The target is an HTH arsR-type domain-containing protein from Lactobacillaceae.

Target sequence: MKNSFDDELLAETTKIYKVFSNPTRVKLLYLLESNEMTVNEIAEKLDLAQSVVSHQLAILREHQLISFNKKGKYVSYTLNDPHILSIIELTFDHVSHVIKHEPHHYNFR

Starting minibinder: MSATEEYLAQLDELEERQLAFAEDGDSEDKDELYDFEADLIEKAIDLGYPEVQEPFAELFQIMVKGPDPEKIRAAVERIRELVLQ

Backbone model:
């Protein structure tokens, strides 16, 4: 039986959660769920400067969460493993339940 | 202190931490440095210096491929020059 946690695996997993801590990167990952998109298309969709989007995409690519494909002169991006979005979706589901139940019903009783 | 002076102080901090990472890869969190870069790109655009995109793209690649102190300093100086113009 290996150690309870593989140190390398745990360290790399923690880095992925740090990637998710940035809202722009979360939005980028969701945009790529069903679509192959260019920097320009992403920038227009998110209303961000292309340089901001390019840098965030470079971070995502460094963590192997996305890939690019060259179509002539343009580069487009796709999600490597859509399973990564399931983690974010479960977190959203939890948070949405917390928000709906917390503000007025819990605090006043 | 002006907004430009605050930006340059933050740029100096980024450079210092990247050079520390280049000397000892355990001295800094690489992903926190990437986020610091992202923040400084946004701030430079807000200040009116979108030209920083190119040297920041180079700086990112330097940090990914094997940080070289001379290349880090050169890329940061290019950013500094754009902001000071």
């Amino acid at each position: 039986m290996k150690n309870s946690f593989d140190d390398e695996l745990l360290a790399e997993t923690t880095k992925i959660y740090k990637v998710f801590s940035n809202p722009t990167r979360v939005k980028l990952l969701y945009l790529l769920e069903s679509n192959e998109m260019t920097v320009n298309e992403i920038a227009e969709k998110l209303d961000l400067a292309q340089s901001v989007v390019s840098h965030q995409l470079a971070i995502l690519r460094e963590h192997q969460l996305i890939s690019f494909n060259k179509k002539g002169k343009y580069v487009s991006y796709t999600l490597n493993d859509p399973h990564i979005l399931s983690i974010i979706e479960l977190t959203f589901d939890h948070v949405s339940h917390v928000i709906k139940h917390e503000p007025h019903h819990y605090n006043f009783r | 202190m002006s907004a430009t002076e605050e930006y340059l102080a933050q740029l100096d901090e980024l450079e210092e931490r990247q050079l520390a990472f280049a000397e000892d890869g355990d001295s800094e969190d690489k992903d926190e440095l990437y986020d610091f870069e992202a923040d400084l790109i946004e701030k430079a655009i807000d200040l009116g210096y979108p030209e920083v995109q190119e040297p920041f793209a180079e700086l990112f690649q330097i940090m990914v491929k094997g940080p070289d102190p001379e290349k880090i300093r050169a890329a940061v100086e290019r950013i500094r020059e754009l902001v000071l113009q």

Every structure here was predicted, and every verdict on binding was computed from those models rather than measured.

## Variant 1: position 60

Phe60→Asp, in the binder's third helix, brought a predicted loss. The phenylalanine had rested against the target's His55, Ala58 and Ile59, and with aspartate the binder could not be placed reliably. A charged group probably suited this largely nonpolar patch poorly.

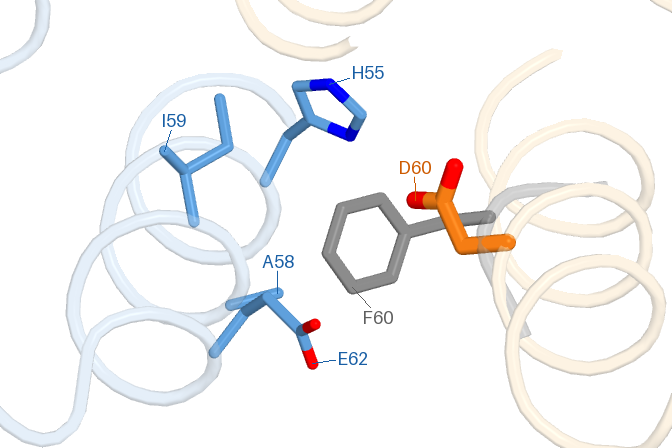
Phe60→Asp overlaid on the earlier pose, with the old side chain gray, the new one orange, and target His55, Ala58 and Ile59 blue. Here and below, any dashes link polar atoms that lie close in one sampled model; the text counts only contacts that most of the models share.

## Variant 2: positions 2, 31 and 38

With Ser2→Thr/Asp31→Leu/Ala38→Ile, computed binding went up, making this the running best. In the binder's second helix, position 31 traded a hydrogen bond to target His63 for packing against Lys18, Val19 and Ile59. Ile38 settled against target Val52, His55 and Gln56, a surface alanine had hardly reached, while position 2 stayed outside the interface.

Added nonpolar packing may explain the gain, though contacts also shifted elsewhere and no swap was tested alone.

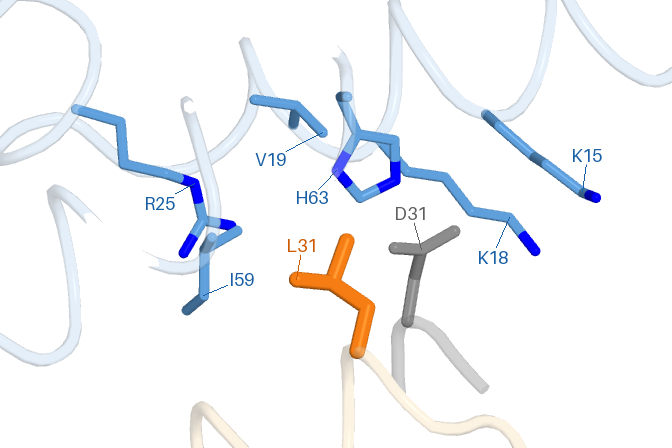
Asp31→Leu beside target Lys18, Val19, Ile59 and His63.

## Variant 3: positions 31 and 34

Leu31→Glu/Tyr34→Leu made the modelled interface deteriorate sharply, leaving no dependable binding arrangement. Binder Tyr34 had leaned on target Ile59 and Glu62, hydrogen-bonding to the latter. Either removing that ring or bringing a charge to Leu31's nonpolar contacts could have been responsible.

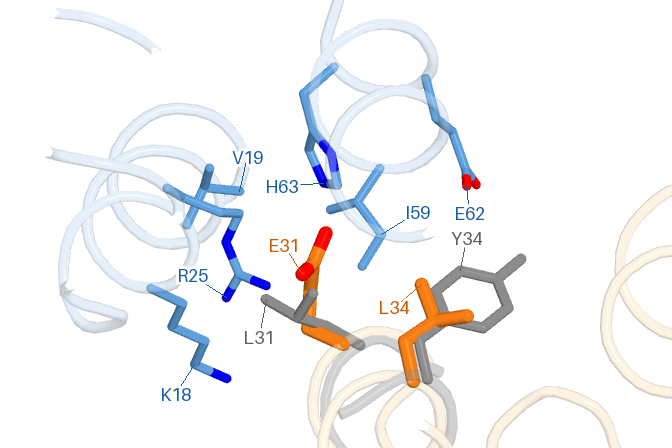
Leu31→Glu/Tyr34→Leu overlaid on the earlier pose, with target Val19, Ile59 and Glu62.

## Variant 4: positions 30, 31 and 42

A large predicted loss followed Lys30→Tyr/Leu31→Glu/Glu42→Asp, and the binder's placement became uncertain. Previously, its Lys30 had grazed target Glu62 and its Glu42 had lain against target Val52. Glutamate at 31, shared with the preceding variant, was a likely but unproven cause.

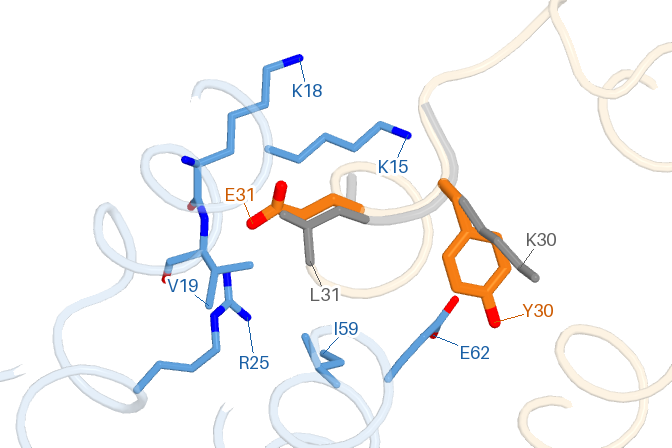
Lys30→Tyr/Leu31→Glu overlaid on the earlier pose, with target Lys18, Val19 and Glu62.

## Variant 5: positions 45 and 57

Ile45→Leu/Ala57→Asp improved the modelled interface and became the running best. Position 45 only brushed target Ala49, before and after. In helix 3, where alanine had skimmed target His55, Asp57 formed a hydrogen bond to target Ser51, and binder Gln53 lost its own. A carboxylate is a good partner for a serine hydroxyl, so the exchange may have helped.

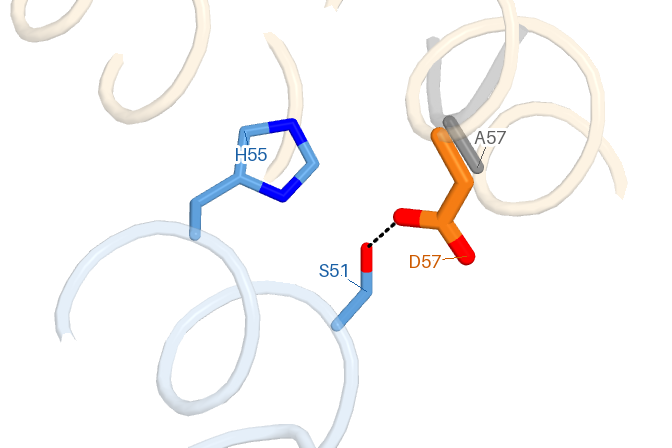
Ala57→Asp with target Ser51 and His55.

## Variant 6: positions 31 and 34

Computed binding went down steeply with Leu31→Trp/Tyr34→Leu. The tryptophan lay against target Glu62 and His63 instead of leucine's partners, perhaps because it was too bulky for that site. Leu34 scarcely reached target Ile59 and lacked tyrosine's hydrogen bond. Elsewhere, binder Glu32 gained a salt bridge to target Lys18, but binder Lys30 lost one to Glu62.

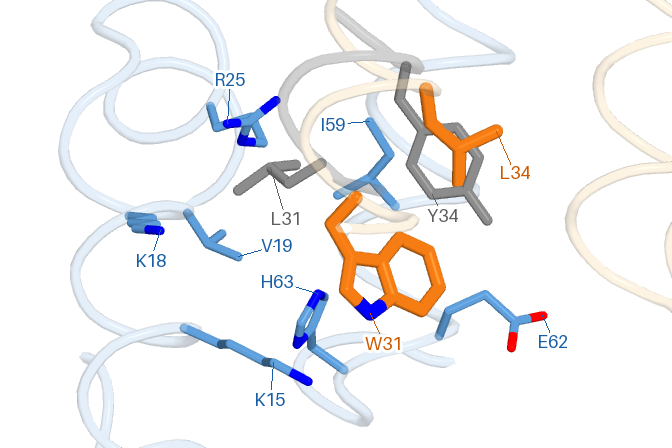
Leu31→Trp/Tyr34→Leu among target Val19, Ile59, Glu62 and His63.

## Variant 7: position 45

Leu45→Lys produced a large predicted loss, with no convincing complex. This helix 2 leucine had made only glancing contact with target Ala49, so the contacts did not explain the result.

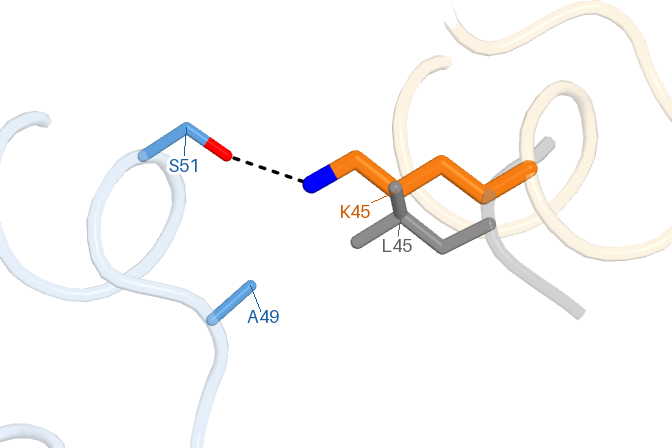
Leu45→Lys near target Ala49 and Ser51.

## Variant 8: positions 31 and 42

After Leu31→Phe/Glu42→Asp, the modelled interface deteriorated badly and no trustworthy placement emerged. A rigid ring may have fitted poorly where leucine met target Lys18, Val19 and Ile59, although shortening binder residue 42 could also have cost its contact with target Val52.

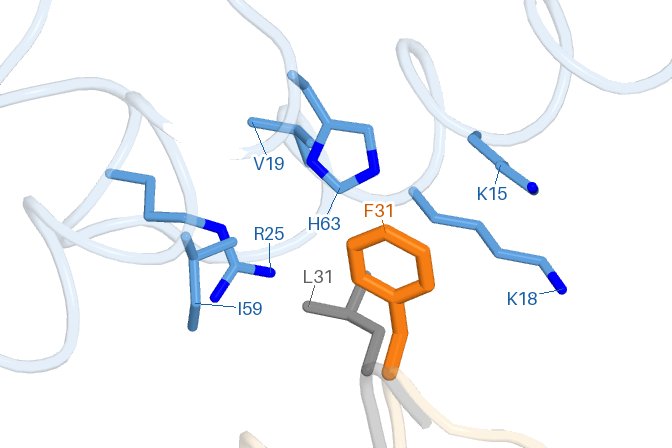
Leu31→Phe with target Lys18, Val19 and Ile59.

## Variant 9: positions 29, 35 and 53

Asp29→Glu/Asp35→Gln/Gln53→His sent computed binding down. Binder loop residue 29 lost its salt bridge to target Lys18, though neighboring Glu28 picked one up. Gln35 replaced a salt bridge to target Arg25 with hydrogen bonds to Asn22 and Arg25. Target Ser51 had little contact with His53 and lost its hydrogen bond to binder Asp57. Weaker charge pairing and a looser hold on the serine were both plausible causes.

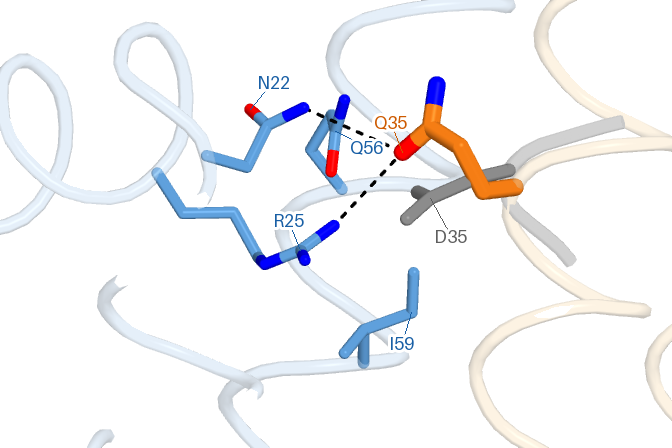
Asp35→Gln beside target Asn22 and Arg25.

## Variant 10: positions 7, 31 and 57

The predicted loss from Tyr7→Phe/Leu31→Asp/Asp57→Ala was large. Two swaps restored starting residues: Asp31 gave up leucine's packing for the old hydrogen bond to target His63, and Ala57 left the bond with target Ser51 to binder Gln53. Binder Ile38 also came away from target Val52. Position 7, in helix 1, made no lasting contact either way, so the reversions probably mattered more.

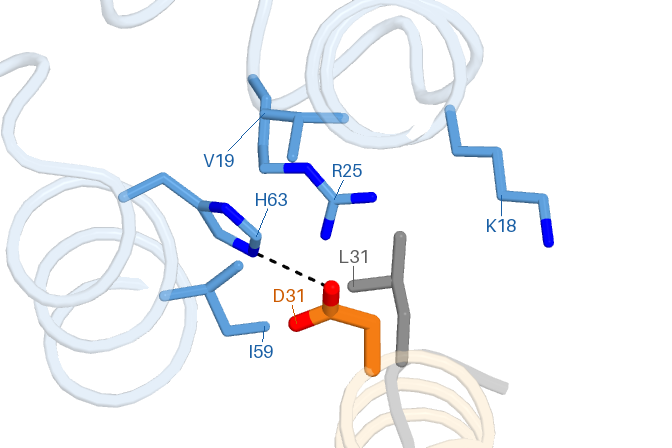
Leu31→Asp among target Lys18, Val19, Ile59 and His63.

## Variant 11: position 31

On its own, Leu31→Trp drove computed binding far down. The binder no longer docked convincingly, even with Tyr34 intact. Hydrophobicity alone was apparently not enough beside target Lys18, Val19 and Ile59, where size and shape also seemed to count.

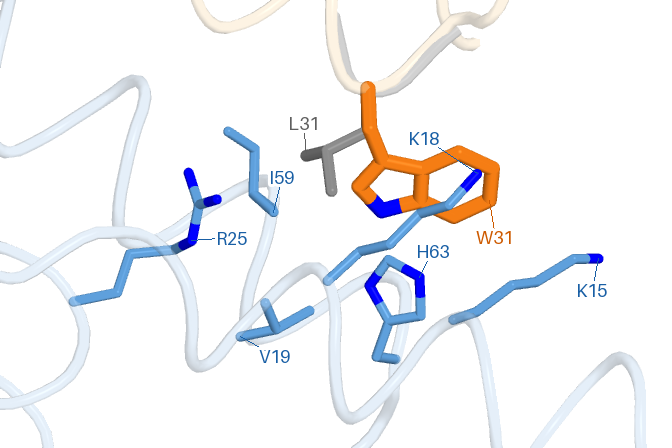
Leu31→Trp beside target Lys18, Val19 and Ile59.

## Variant 12: positions 34, 42 and 60

The modelled interface deteriorated with Tyr34→Ile/Glu42→Thr/Phe60→Tyr. Ile34 touched target His55 and Ile59 but gave up Glu62, and Thr42 hardly reached target Val52. Tyr60 kept target His55 and Ala58 while losing Ile59. These small losses may have added up, but their shares could not be separated.

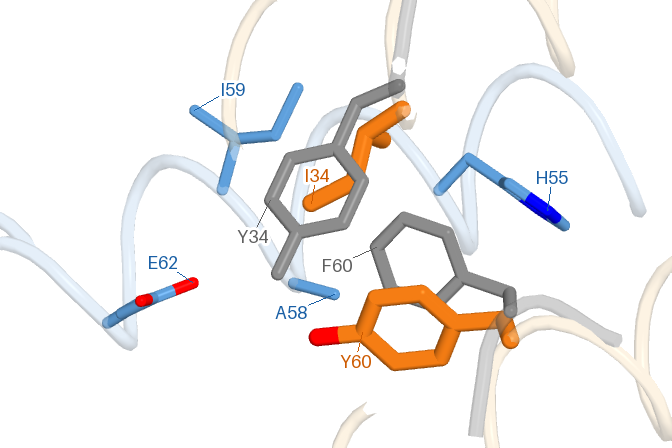
Tyr34→Ile/Phe60→Tyr with target His55, Ala58, Ile59 and Glu62.

## Variant 13: position 35

Asp35→Pro caused a steep predicted loss and left the complex poorly defined. The swap removed the charge that paired with target Arg25. Proline also lacks the backbone hydrogen that helices use for bonding, so it may have distorted the binder's second helix.

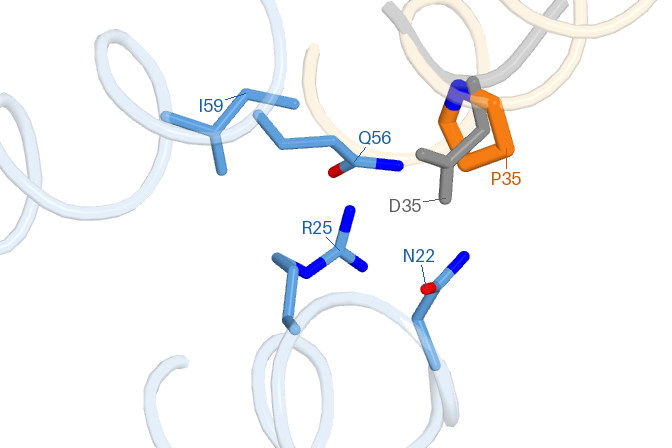
Asp35→Pro overlaid on the earlier pose, with target Asn22 and Arg25.

## Variant 14: positions 32 and 53

Glu32→Asp/Gln53→Glu delivered a predicted gain and took over as the running best. Asp32 formed a salt bridge to target Lys18, where glutamate had lacked a stable partner. Glu53 stayed against target Ser51 and added a hydrogen bond, replacing the one from binder Asp57. Either newly placed carboxylate could have contributed.

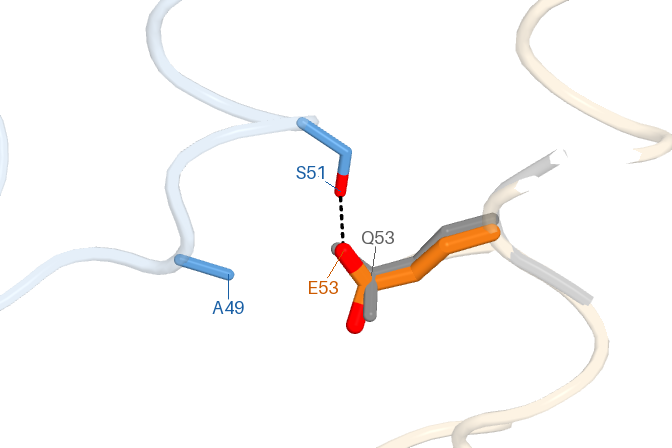
Gln53→Glu near target Ala49 and Ser51.

## Variant 15: positions 37 and 53

Computed binding went down with Glu37→Ser/Glu53→Gln. Binder Glu37 had hydrogen-bonded to target His55, which serine was presumably too short to reach. Gln53 still touched target Ser51 but made no hydrogen bond, so each swap removed a polar link.

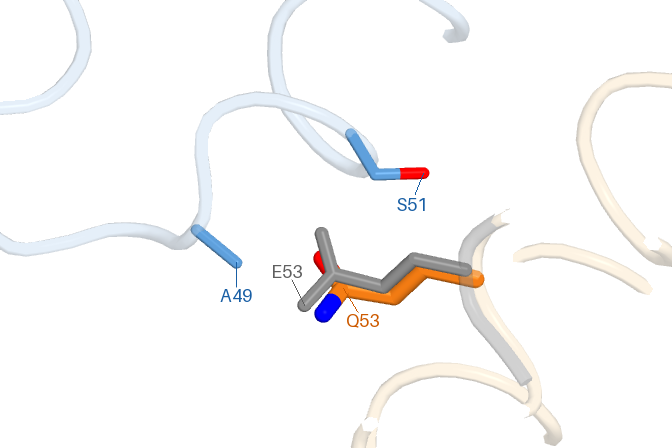
Glu53→Gln near target Ala49 and Ser51.

## Variant 16: position 34

Tyr34→Glu left computed binding essentially unchanged, and the running best kept its tyrosine. Glutamate preserved contact with target Ile59 but lost the hydrogen bond to target Glu62 and put a like charge beside it. The contacts did not explain why this cost so little, but the ring appeared dispensable.

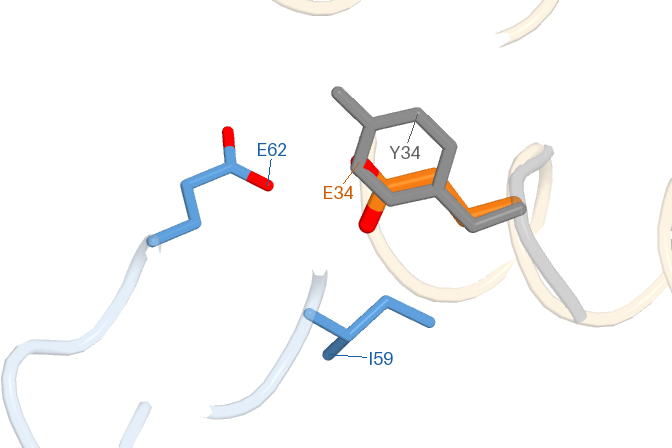
Tyr34→Glu beside target Ile59 and Glu62.

## Variant 17: position 60

With Phe60→Val, the modelled interface improved, giving a new running best. Valine kept contact with target His55 and let go of Ala58. Meanwhile, binder Lys30, Glu37 and Ile41 gained packing against target Glu62, His55 and Ser51, respectively. A smaller side chain that, unlike aspartate, remained nonpolar may have let helix 2 settle closer.

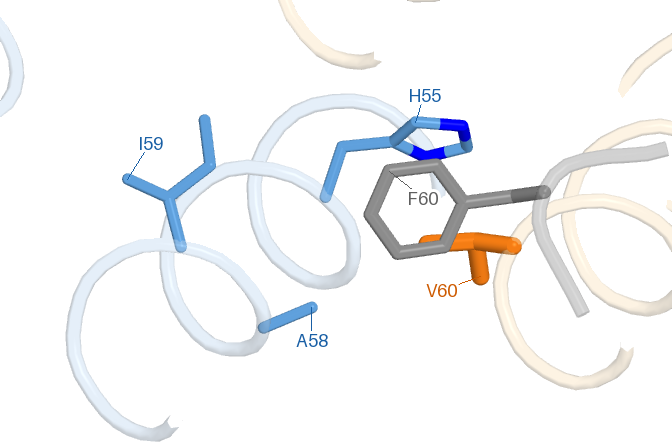
Phe60→Val with target His55, Ala58 and Ile59.

## Variant 18: positions 37 and 56

Glu37→His/Phe56→Asn led to a large predicted loss. His37 still touched target His55 but lacked the hydrogen bond, and position 56 lost its faint contact with that residue. Binder Ile38 also parted from target Val52, and Ile41 from Ser51 and His55. Phe56 may have braced the binder's helices, though neither swap was isolated.

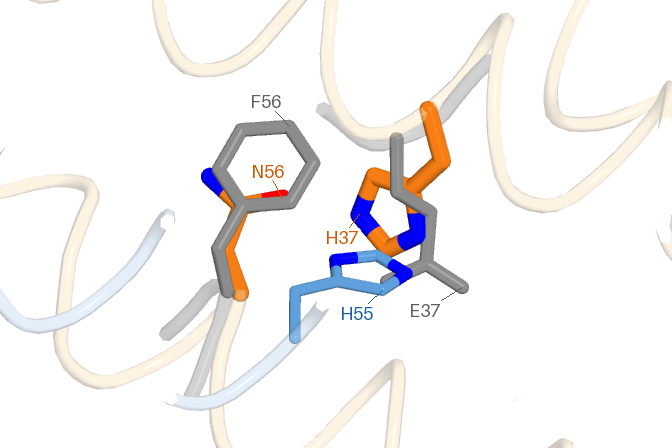
Glu37→His/Phe56→Asn beside target His55.

## The overall best

Variant 17 was the best design, with a large predicted gain over the start and a confidently modelled interface. It carried Ser2→Thr/Asp31→Leu/Glu32→Asp/Ala38→Ile/Ile45→Leu/Gln53→Glu/Ala57→Asp/Phe60→Val.

Final sequence: MTATEEYLAQLDELEERQLAFAEDGDSEDKLDLYDFEIDLIEKALDLGYPEVEEPFDELVQIMVKGPDPEKIRAAVERIRELVLQ

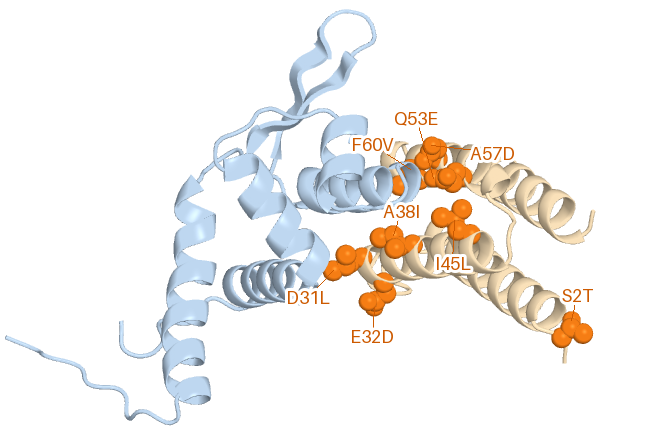
The final complex, with the target pale blue, the binder pale orange and side chains changed from the start as orange spheres.

## What this target wants

The predictions favored aliphatic side chains at the heart of the interface, mostly from helix 2. Binder Leu31 met target Lys18, Val19 and Ile59, while Ile38 and Ile41 covered target Val52 and His55. At position 60 in helix 3, compact, nonpolar valine did best.

Around that center, the models favored acidic binder residues: Asp29 and Asp32 for target Lys18, Asp35 for Arg25, Glu37 for His55 and Glu53 for Ser51. Position 34 accepted either tyrosine or glutamate.

Single swaps argued for avoiding tryptophan at 31, proline at 35, lysine at 45 and aspartate at 60. The predictions also disfavored an acid or phenylalanine at 31 and the replacement of Glu37, though those were tested only alongside other swaps.